# Mutations in a minibinder against a cyanobacterial CheW-like domain

The target was a CheW-like domain-containing protein from Cyanophyceae, possibly represented by just one domain. Its site was a largely hydrophobic surface of strands and loops, bordered by a helix.

Target sequence: MITDYFCCQLRQSVKVLFPLESTEEVISLAYEEICPVPGVSASLIGVVNQRGKLLWVLELSDLLQIEPDKKNRRSPDTLTLLVLSGNHNSEQQVGCVISHLEGIISVDLTVQSLISDSTLAWKELKTNSIVLDNEKHTLIDVQAVLQNIFNLEPSNV

Starting binder, 88 residues: KMSLMRIIQIILFAIEQALKEADDDEDGNDLLPQAINIYQAGFSEFDDGDEDDEDILKKLIKKILKNVFGMDDDEADDEADEAIEKFQ

Predicted complex (target, then binder):
């Protein structure tokens, strides 16, 4: 079974794959448009008003404990967000900060060797990795991310 | 009983609905920070899972809707109830 993914880079050139079916759009916004919300996870930068809808902004690199880039640590003027959504009946969305959108790739996971990460943070986010063209790509479980940041109950199958 | 994250989501939903009724161009951008400032001032009153949180939540939402969005007491009461019921 072949599945389509958005391939993106996070901090430290870490490559990640988002299932295409869990992505809504790519938007660009000024960092100053984000209004911080006290009392939430530090990985949630804040919320932004997008045409009458509040969108949470997530720094996924923080959630994955990826160190900041030395030169880009302090003052991004503009952010690129990949808007993620969970299951088709979920209205929970988040704008995930990415460094670069590389494009869409097709992967057949049934013929791939999955590499499980052992860190507690990556295990709780159900991340696995694969090697494509001699490069590690980390598969993002969007539902697990949403459950983690919003303290949602797991979806039952 | 409500988690603190659920309380935050309900407050943000009420703010979102009020922003849609406001002019979503310039006024909407000024109103969001003002609403968040009132939320921040009142957020310390919540305890995770406390039975009193729903009463505190309704009062805080009404305060935001009246002070930032200019609603009267009856209108703010109705909108606060609607937001809380949405997340039941």
């Amino acid at each position: 079974m072949i599945t389509d993914y958005f391939c993106c880079q996070l901090r430290q050139s870490v490559k990640v794959l988002f299932p295409l079916e869990s992505t809504e759009e790519v938007i660009s916004l000024a960092y100053e448009e984000i209004c911080p919300v006290p009392g939430v996870s530090a990985s949630l930068i804040g919320v932004v008003n997008q045409r009458g809808k509040l969108l949470w902004v997530l720094e996924l690199s923080d959630l994955l404990q990826i160190e900041p880039d030395k030169k880009n640590r302090r003052s991004p003027d503009t952010l690129t967000l990949l808007v993620l959504s969970g299951n088709h009946n979920s209205e929970q969305q988040v704008g995930c900060v990415i460094s670069h959108l590389e494009g869409i790739i097709s992967v057949d996971l049934t013929v791939q060797s999955l590499i499980s990460d052992s860190t507690l943070a990556w295990k709780e986010l159900k991340t696995n990795s694969i090697v494509l063209d001699n490069e590690k790509h980390t598969l993002i479980d969007v539902q697990a991310v949403l459950q983690n940041i919003f303290n949602l109950e797991p979806s039952n199958v | 009983k409500m988690s603190l994250m659920r309380i935050i989501q309900i407050i943000l939903f009420a703010i979102e609905q009020a922003l849609k009724e406001a002019d979503d161009d310039e006024d909407g951008n000024d109103l969001l920070p003002q609403a968040i400032n009132i939320y921040q001032a009142g957020f310390s009153e919540f305890d995770d899972g406390d039975e009193d949180d729903e009463d505190i939540l309704k009062k805080l939402i009404k305060k935001i809707l009246k002070n930032v969005f200019g609603m009267d007491d009856d209108e703010a009461d109705d909108e606060a109830d609607e937001a809380i019921e949405k997340f039941q």

All structures, and all verdicts on binding, came from computation rather than measurement. Each variant was built from and compared with the incumbent, the best design so far. Mutations always refer to the binder.

## 1. Positions 9 and 47

Gln9 to Asn with Asp47 to Glu came out ahead in the prediction and became the incumbent. In helix 1, Gln9 had only grazed target Gln92 and Phe150. The shorter Asn hydrogen-bonded to the target's Trp56 and Ile149 backbone and packed against Phe150. It probably explained the gain, since position 47 made no lasting contact in either form.

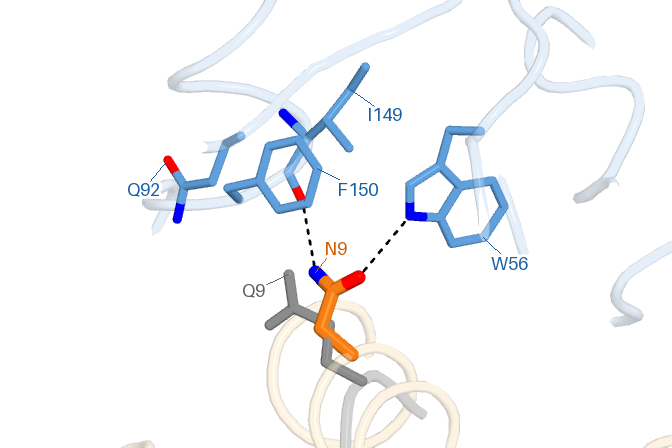
Gln9 to Asn beside target Trp56, Gln92, Ile149 and Phe150, with the old side chain gray, the new one orange and target residues blue. These views use one predicted model apiece and draw its polar contacts as dashes; the text counts only contacts that most of the models share.

## 2. Positions 16 and 26

Glu16 to Asp with Glu26 to Ile was predicted to weaken binding. In helix 1, Asp16 kept the hydrogen bond to the target's Leu54 backbone but no longer packed against Lys53, perhaps for lack of reach. Loop residue 26 lost its faint contact with target Asn49 and Gly52.

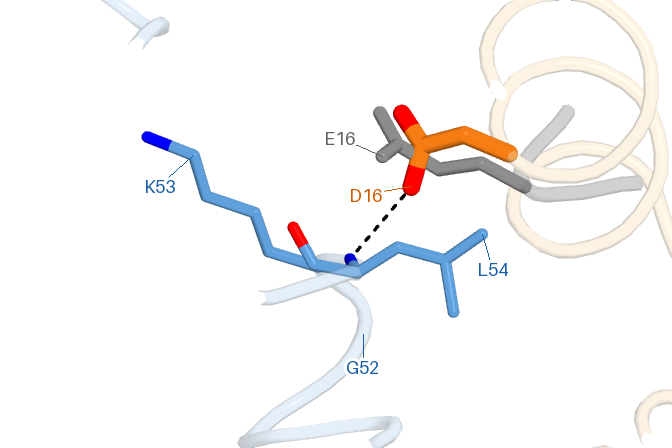
Glu16 to Asp near target Gly52, Lys53 and Leu54.

## 3. Positions 4 and 16

With Leu4 to Glu and Glu16 to Asp, predicted affinity fell sharply. Asp16 again lost target Lys53, while Glu4 brushed target Gly39 as Leu had. The contacts did not explain the size of the drop.

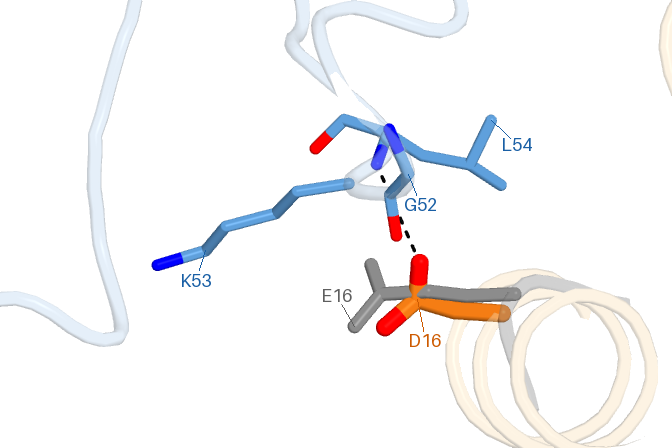
Glu16 to Asp alongside target Gly52, Lys53 and Leu54.

## 4. Positions 8 and 16

Ile8 to Leu with Glu16 to Ala left predicted binding about the same, and the incumbent stayed. Leu8 kept target Trp56 and added Val37. Ala16 gave up the hydrogen bond but, unlike Asp, packed against both target Lys53 and Leu54. That packing may have mattered more than the bond, unless Leu8 compensated.

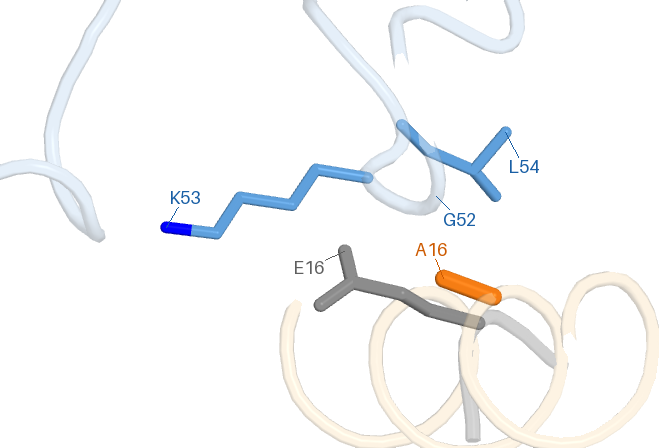
Glu16 to Ala near target Gly52, Lys53 and Leu54.

## 5. Positions 1 and 32

Lys1 to Leu with Leu32 to Trp was predicted to destabilize the complex greatly. Position 1 stayed off the interface. In helix 2, Trp32 added target Val48 and Asn49 to leucine's partners Cys35, Val47 and Leu54, but binder Pro33 lost target Cys35. The bulky ring may have displaced its neighbor.

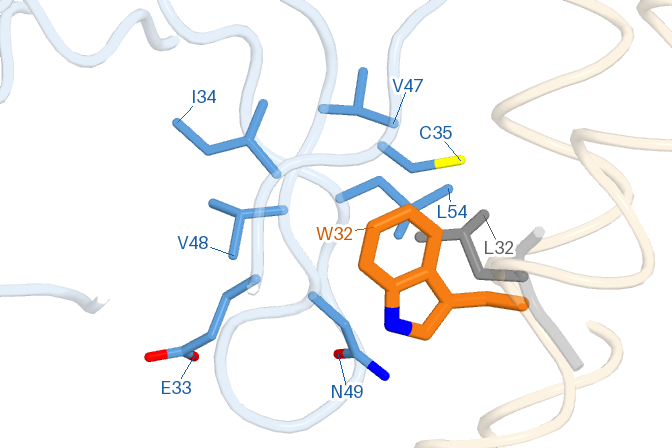
Leu32 to Trp among target Cys35, Val47, Val48, Asn49 and Leu54.

## 6. Positions 4 and 9

Leu4 to Asn with Asn9 to Trp came out far behind in the prediction. Asn4 still skimmed target Gly39. Trp9 packed against target Phe150 but lacked the hydrogen bonds to Trp56 and Ile149, suggesting that bulk could not replace a well-placed amide.

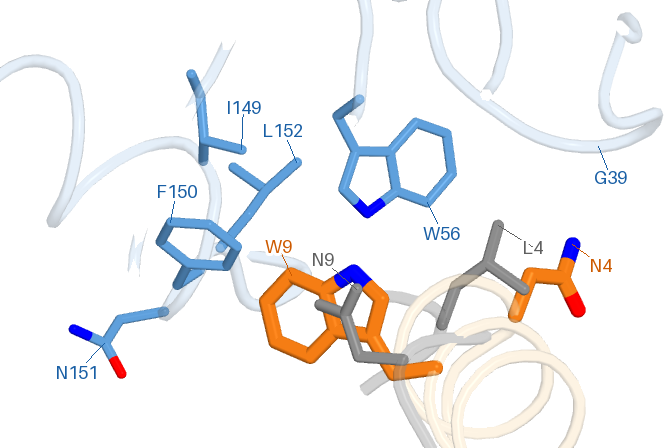
Asn9 to Trp and Leu4 to Asn with target Gly39, Trp56, Ile149 and Phe150.

## 7. Positions 9 and 26

Predicted affinity fell with Asn9 to Gln and Glu26 to Asp. The restored Gln9 lost the hydrogen bonds and only grazed target Phe150, while Asp26 held no contact. Binder Glu47 was still present, which supported Asn9 as the source of the earlier gain. One extra methylene apparently misplaced the amide.

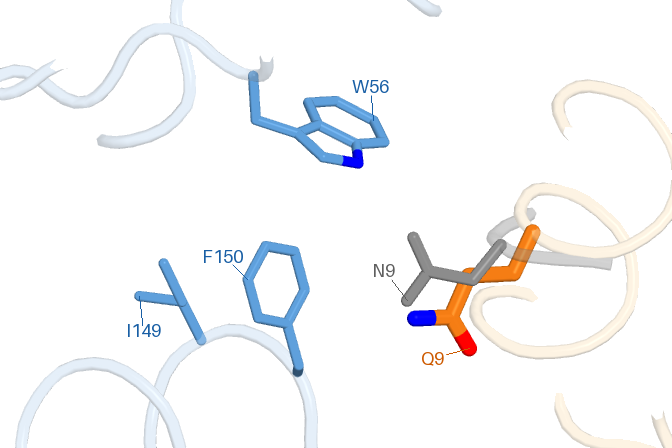
Asn9 to Gln beside target Trp56, Ile149 and Phe150.

## 8. Positions 9 and 20

Asn9 to Val with Lys20 to Leu was predicted to diminish binding severely. Leu20, in helix 1, lay against target Gly52 as Lys had. Val9, whose side chain cannot hydrogen-bond, lost all stable contact and was the likelier cause.

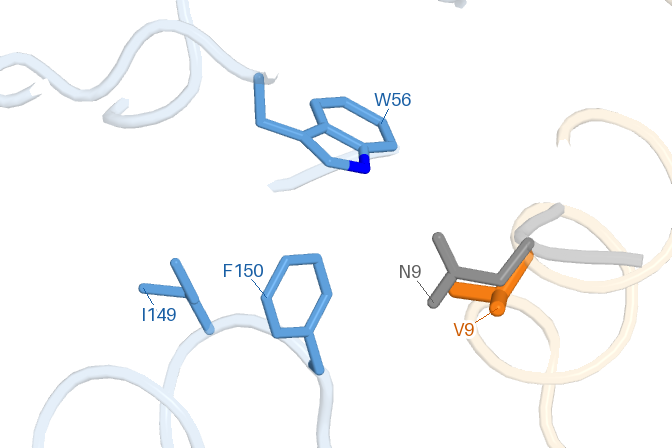
Asn9 to Val beside target Trp56, Ile149 and Phe150.

## 9. Positions 40 and 43

Gln40 to Ala with Phe43 to Leu was predicted to strengthen binding, and this variant became the incumbent. In helix 2, Ala40 kept the packing against target Pro38, which Leu43 now brushed, whereas Phe43 had held no contact in the previous incumbent. Binder Tyr39 regained target Val37. Smaller side chains may have let the helix settle against this loop, although neither mutation was tested alone.

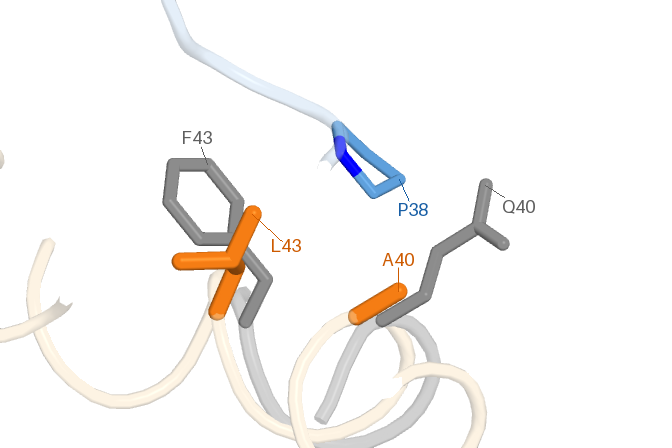
Gln40 to Ala and Phe43 to Leu near target Pro38.

## 10. Positions 4 and 9

For Leu4 to Ser with Asn9 to Val, predicted affinity dropped steeply. Ser4 loosened the packing against target Gly39, and Val9 again lost asparagine's hydrogen bonds. Binder Met5 also shifted from target Val40 and Ile149 to Phe150, suggesting that Asn9 helped position it.

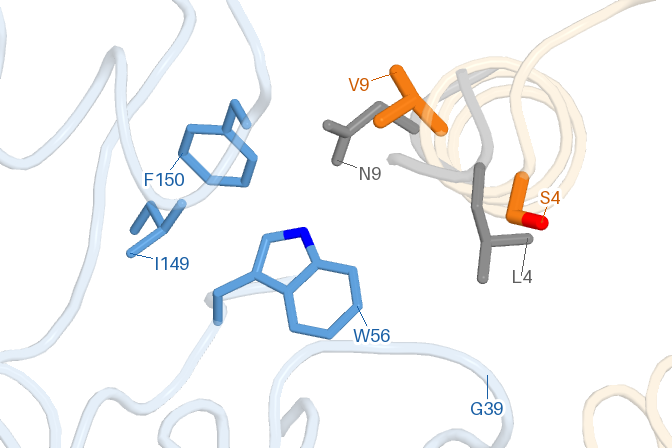
Asn9 to Val and Leu4 to Ser with target Gly39, Trp56, Ile149 and Phe150.

## 11. Positions 5 and 9

Met5 to Leu with Asn9 to Ile was predicted to weaken binding greatly. In helix 1, Leu5 traded methionine's target partners Val40, Trp56 and Ile149 for Phe150 and Asn151. Nonpolar Ile9 made no lasting contact. Either change could have accounted for the loss.

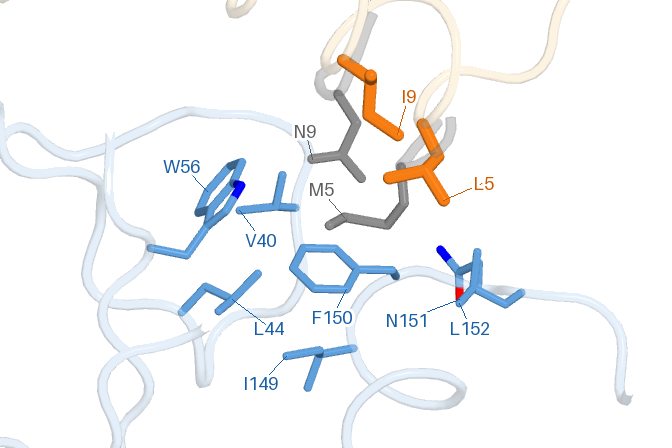
Met5 to Leu and Asn9 to Ile near target Val40, Trp56, Ile149, Phe150 and Asn151.

## 12. Positions 39 and 43

Tyr39 to Leu with Leu43 to Glu made little predicted difference and was not kept. Tyr39 had packed against target Val37 and Pro38 and hydrogen-bonded to the Pro38 backbone, whereas Leu39 only grazed Val37. Glu43 lightly touched the same loop. The tyrosine's contacts thus seemed dispensable.

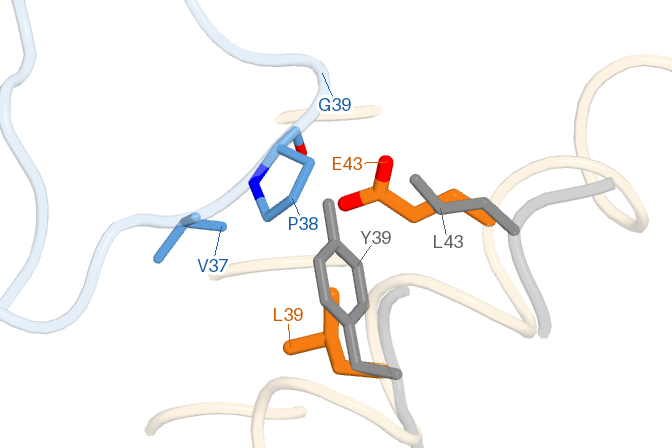
Tyr39 to Leu and Leu43 to Glu along target Val37, Pro38 and Gly39.

## 13. Positions 15 and 36

Ile15 to Val with Ile36 to Pro fell far behind in the prediction. The variant could not be placed reliably, so its contacts were unknown. Ile15 had packed against target Leu54, and Ile36 against target Cys35 and Val37. Proline lacks a backbone amide hydrogen and may have disrupted helix 2.

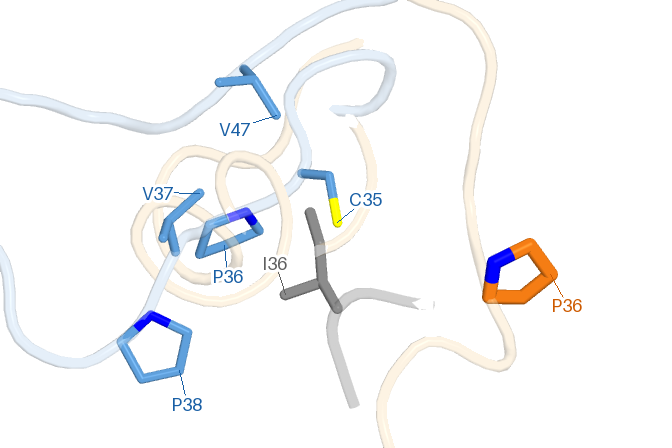
Ile36 to Pro, overlaid on the incumbent's pose, near target Cys35, Pro36 and Val37.

## 14. Positions 5 and 20

Met5 to Ile with Lys20 to Arg was predicted to diminish binding. Arg20 added a hydrogen bond to the target's Gly52 backbone, but Ile5 kept only target Val40, losing Trp56 and Ile149. Methionine's flexible, unbranched chain probably fitted this hydrophobic patch better.

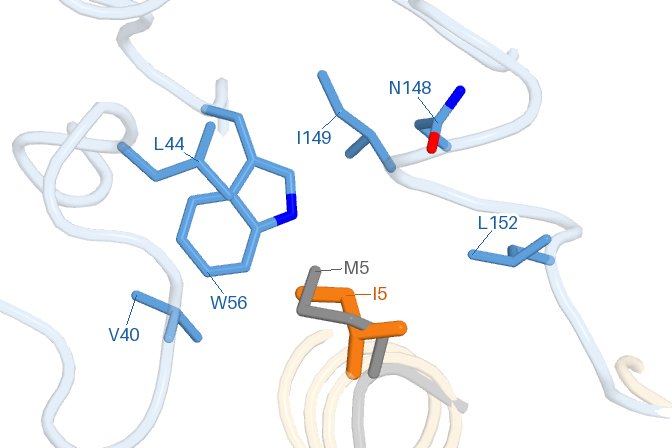
Met5 to Ile near target Val40, Trp56 and Ile149.

## 15. Positions 33 and 39

Predicted affinity held roughly level with Pro33 to Phe and Tyr39 to Leu, so the incumbent remained. Phe33, in helix 2, packed against target Cys35 as proline had. Leu39 made no stable contact, again suggesting that the tyrosine was replaceable.

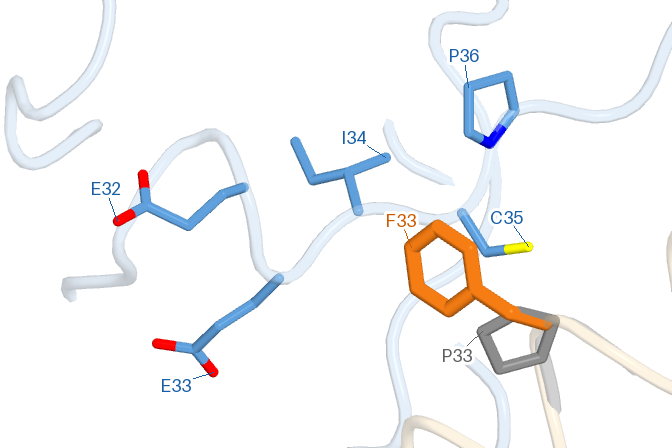
Pro33 to Phe beside target Ile34, Cys35 and Pro36.

## 16. Positions 12 and 36

Leu12 to Glu with Ile36 to Leu was predicted to destabilize the complex severely. Leu36 preserved the contacts with target Cys35 and Val37. In helix 1, Glu12 kept target Leu54 and Trp56 but lost Val47, and it hydrogen-bonded to Trp56 while binder Asn9 ceased to. A charge on this hydrophobic surface was probably costly.

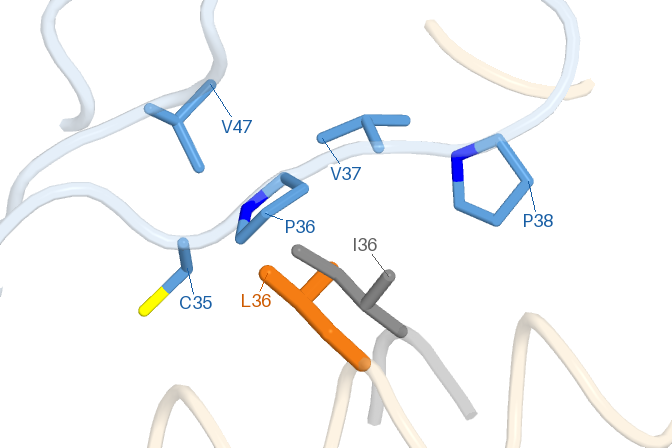
Ile36 to Leu near target Cys35, Val37 and Val47.

## 17. Positions 5 and 20

Met5 to Phe with Lys20 to Ser brought a large fall in predicted affinity. Phe5 added target Leu44, Phe150 and Leu152 to methionine's partners, but binder Asn9 lost its Ile149 hydrogen bond and Phe150 packing. The ring may have crowded it. Ser20 also lost target Gly52.

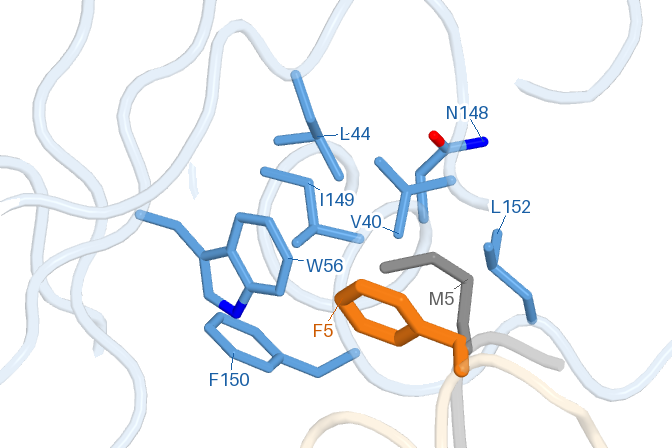
Met5 to Phe among target Val40, Leu44, Trp56, Ile149, Phe150 and Leu152.

## 18. Positions 19 and 32

Leu19 to Ala with Leu32 to Ala was predicted to weaken binding greatly. Ala19, in helix 1, lost target Leu54, and Ala32 kept Leu54 but lost target Cys35 and Val47. Together, the truncations probably left this hydrophobic patch underpacked.

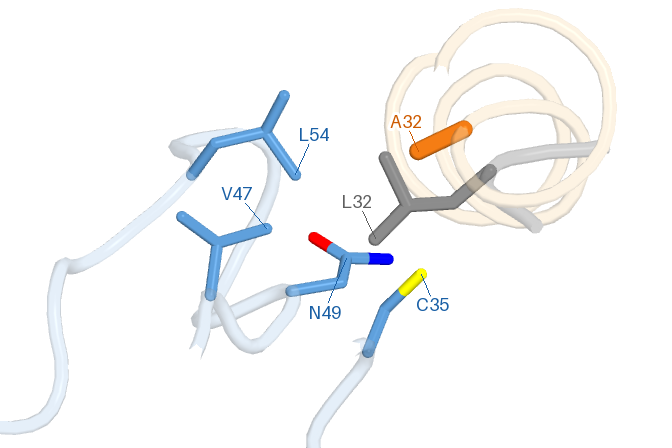
Leu32 to Ala near target Cys35, Val47, Asn49 and Leu54.

## The final design and the target's preferences

Variant 9 was the best overall, carrying Gln9 to Asn, Gln40 to Ala, Phe43 to Leu and Asp47 to Glu. It came out far ahead of the start in the prediction, with a confidently modelled interface.

Final sequence: KMSLMRIINIILFAIEQALKEADDDEDGNDLLPQAINIYAAGLSEFEDGDEDDEDILKKLIKKILKNVFGMDDDEADDEADEAIEKFQ

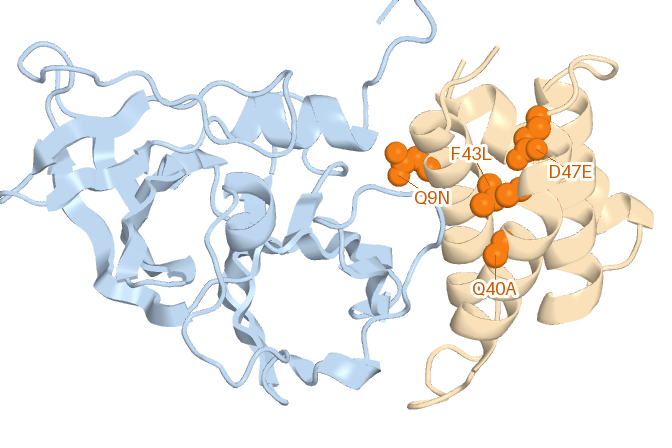
The final complex, with the target pale blue, the binder pale orange and side chains that differ from the start as orange spheres.

The predictions favored a short amide, Asn9, hydrogen-bonded to the target's Trp56 and Ile149 backbone, with flexible Met5 packed beside it. Medium aliphatic side chains at binder positions 8, 12, 15, 19, 32 and 36 covered target Cys35, Val37, Val47, Leu54 and Trp56. Glu or Ala suited position 16, and Ala40 with Leu43 suited the target's Pro38 loop. Binder positions 33 and 39 appeared tolerant, while the salt bridge from binder Lys86 to target Glu91 went untested.

Because mutations came in pairs, individual effects remained inferences. With that caveat, the predictions favored keeping Asn9, Met5 and Leu4, and avoiding charge at 12, Asp at 16, proline at 36, and both Trp and Ala at 32. A close fit that preserved neighboring interactions seemed to count for more than added contacts.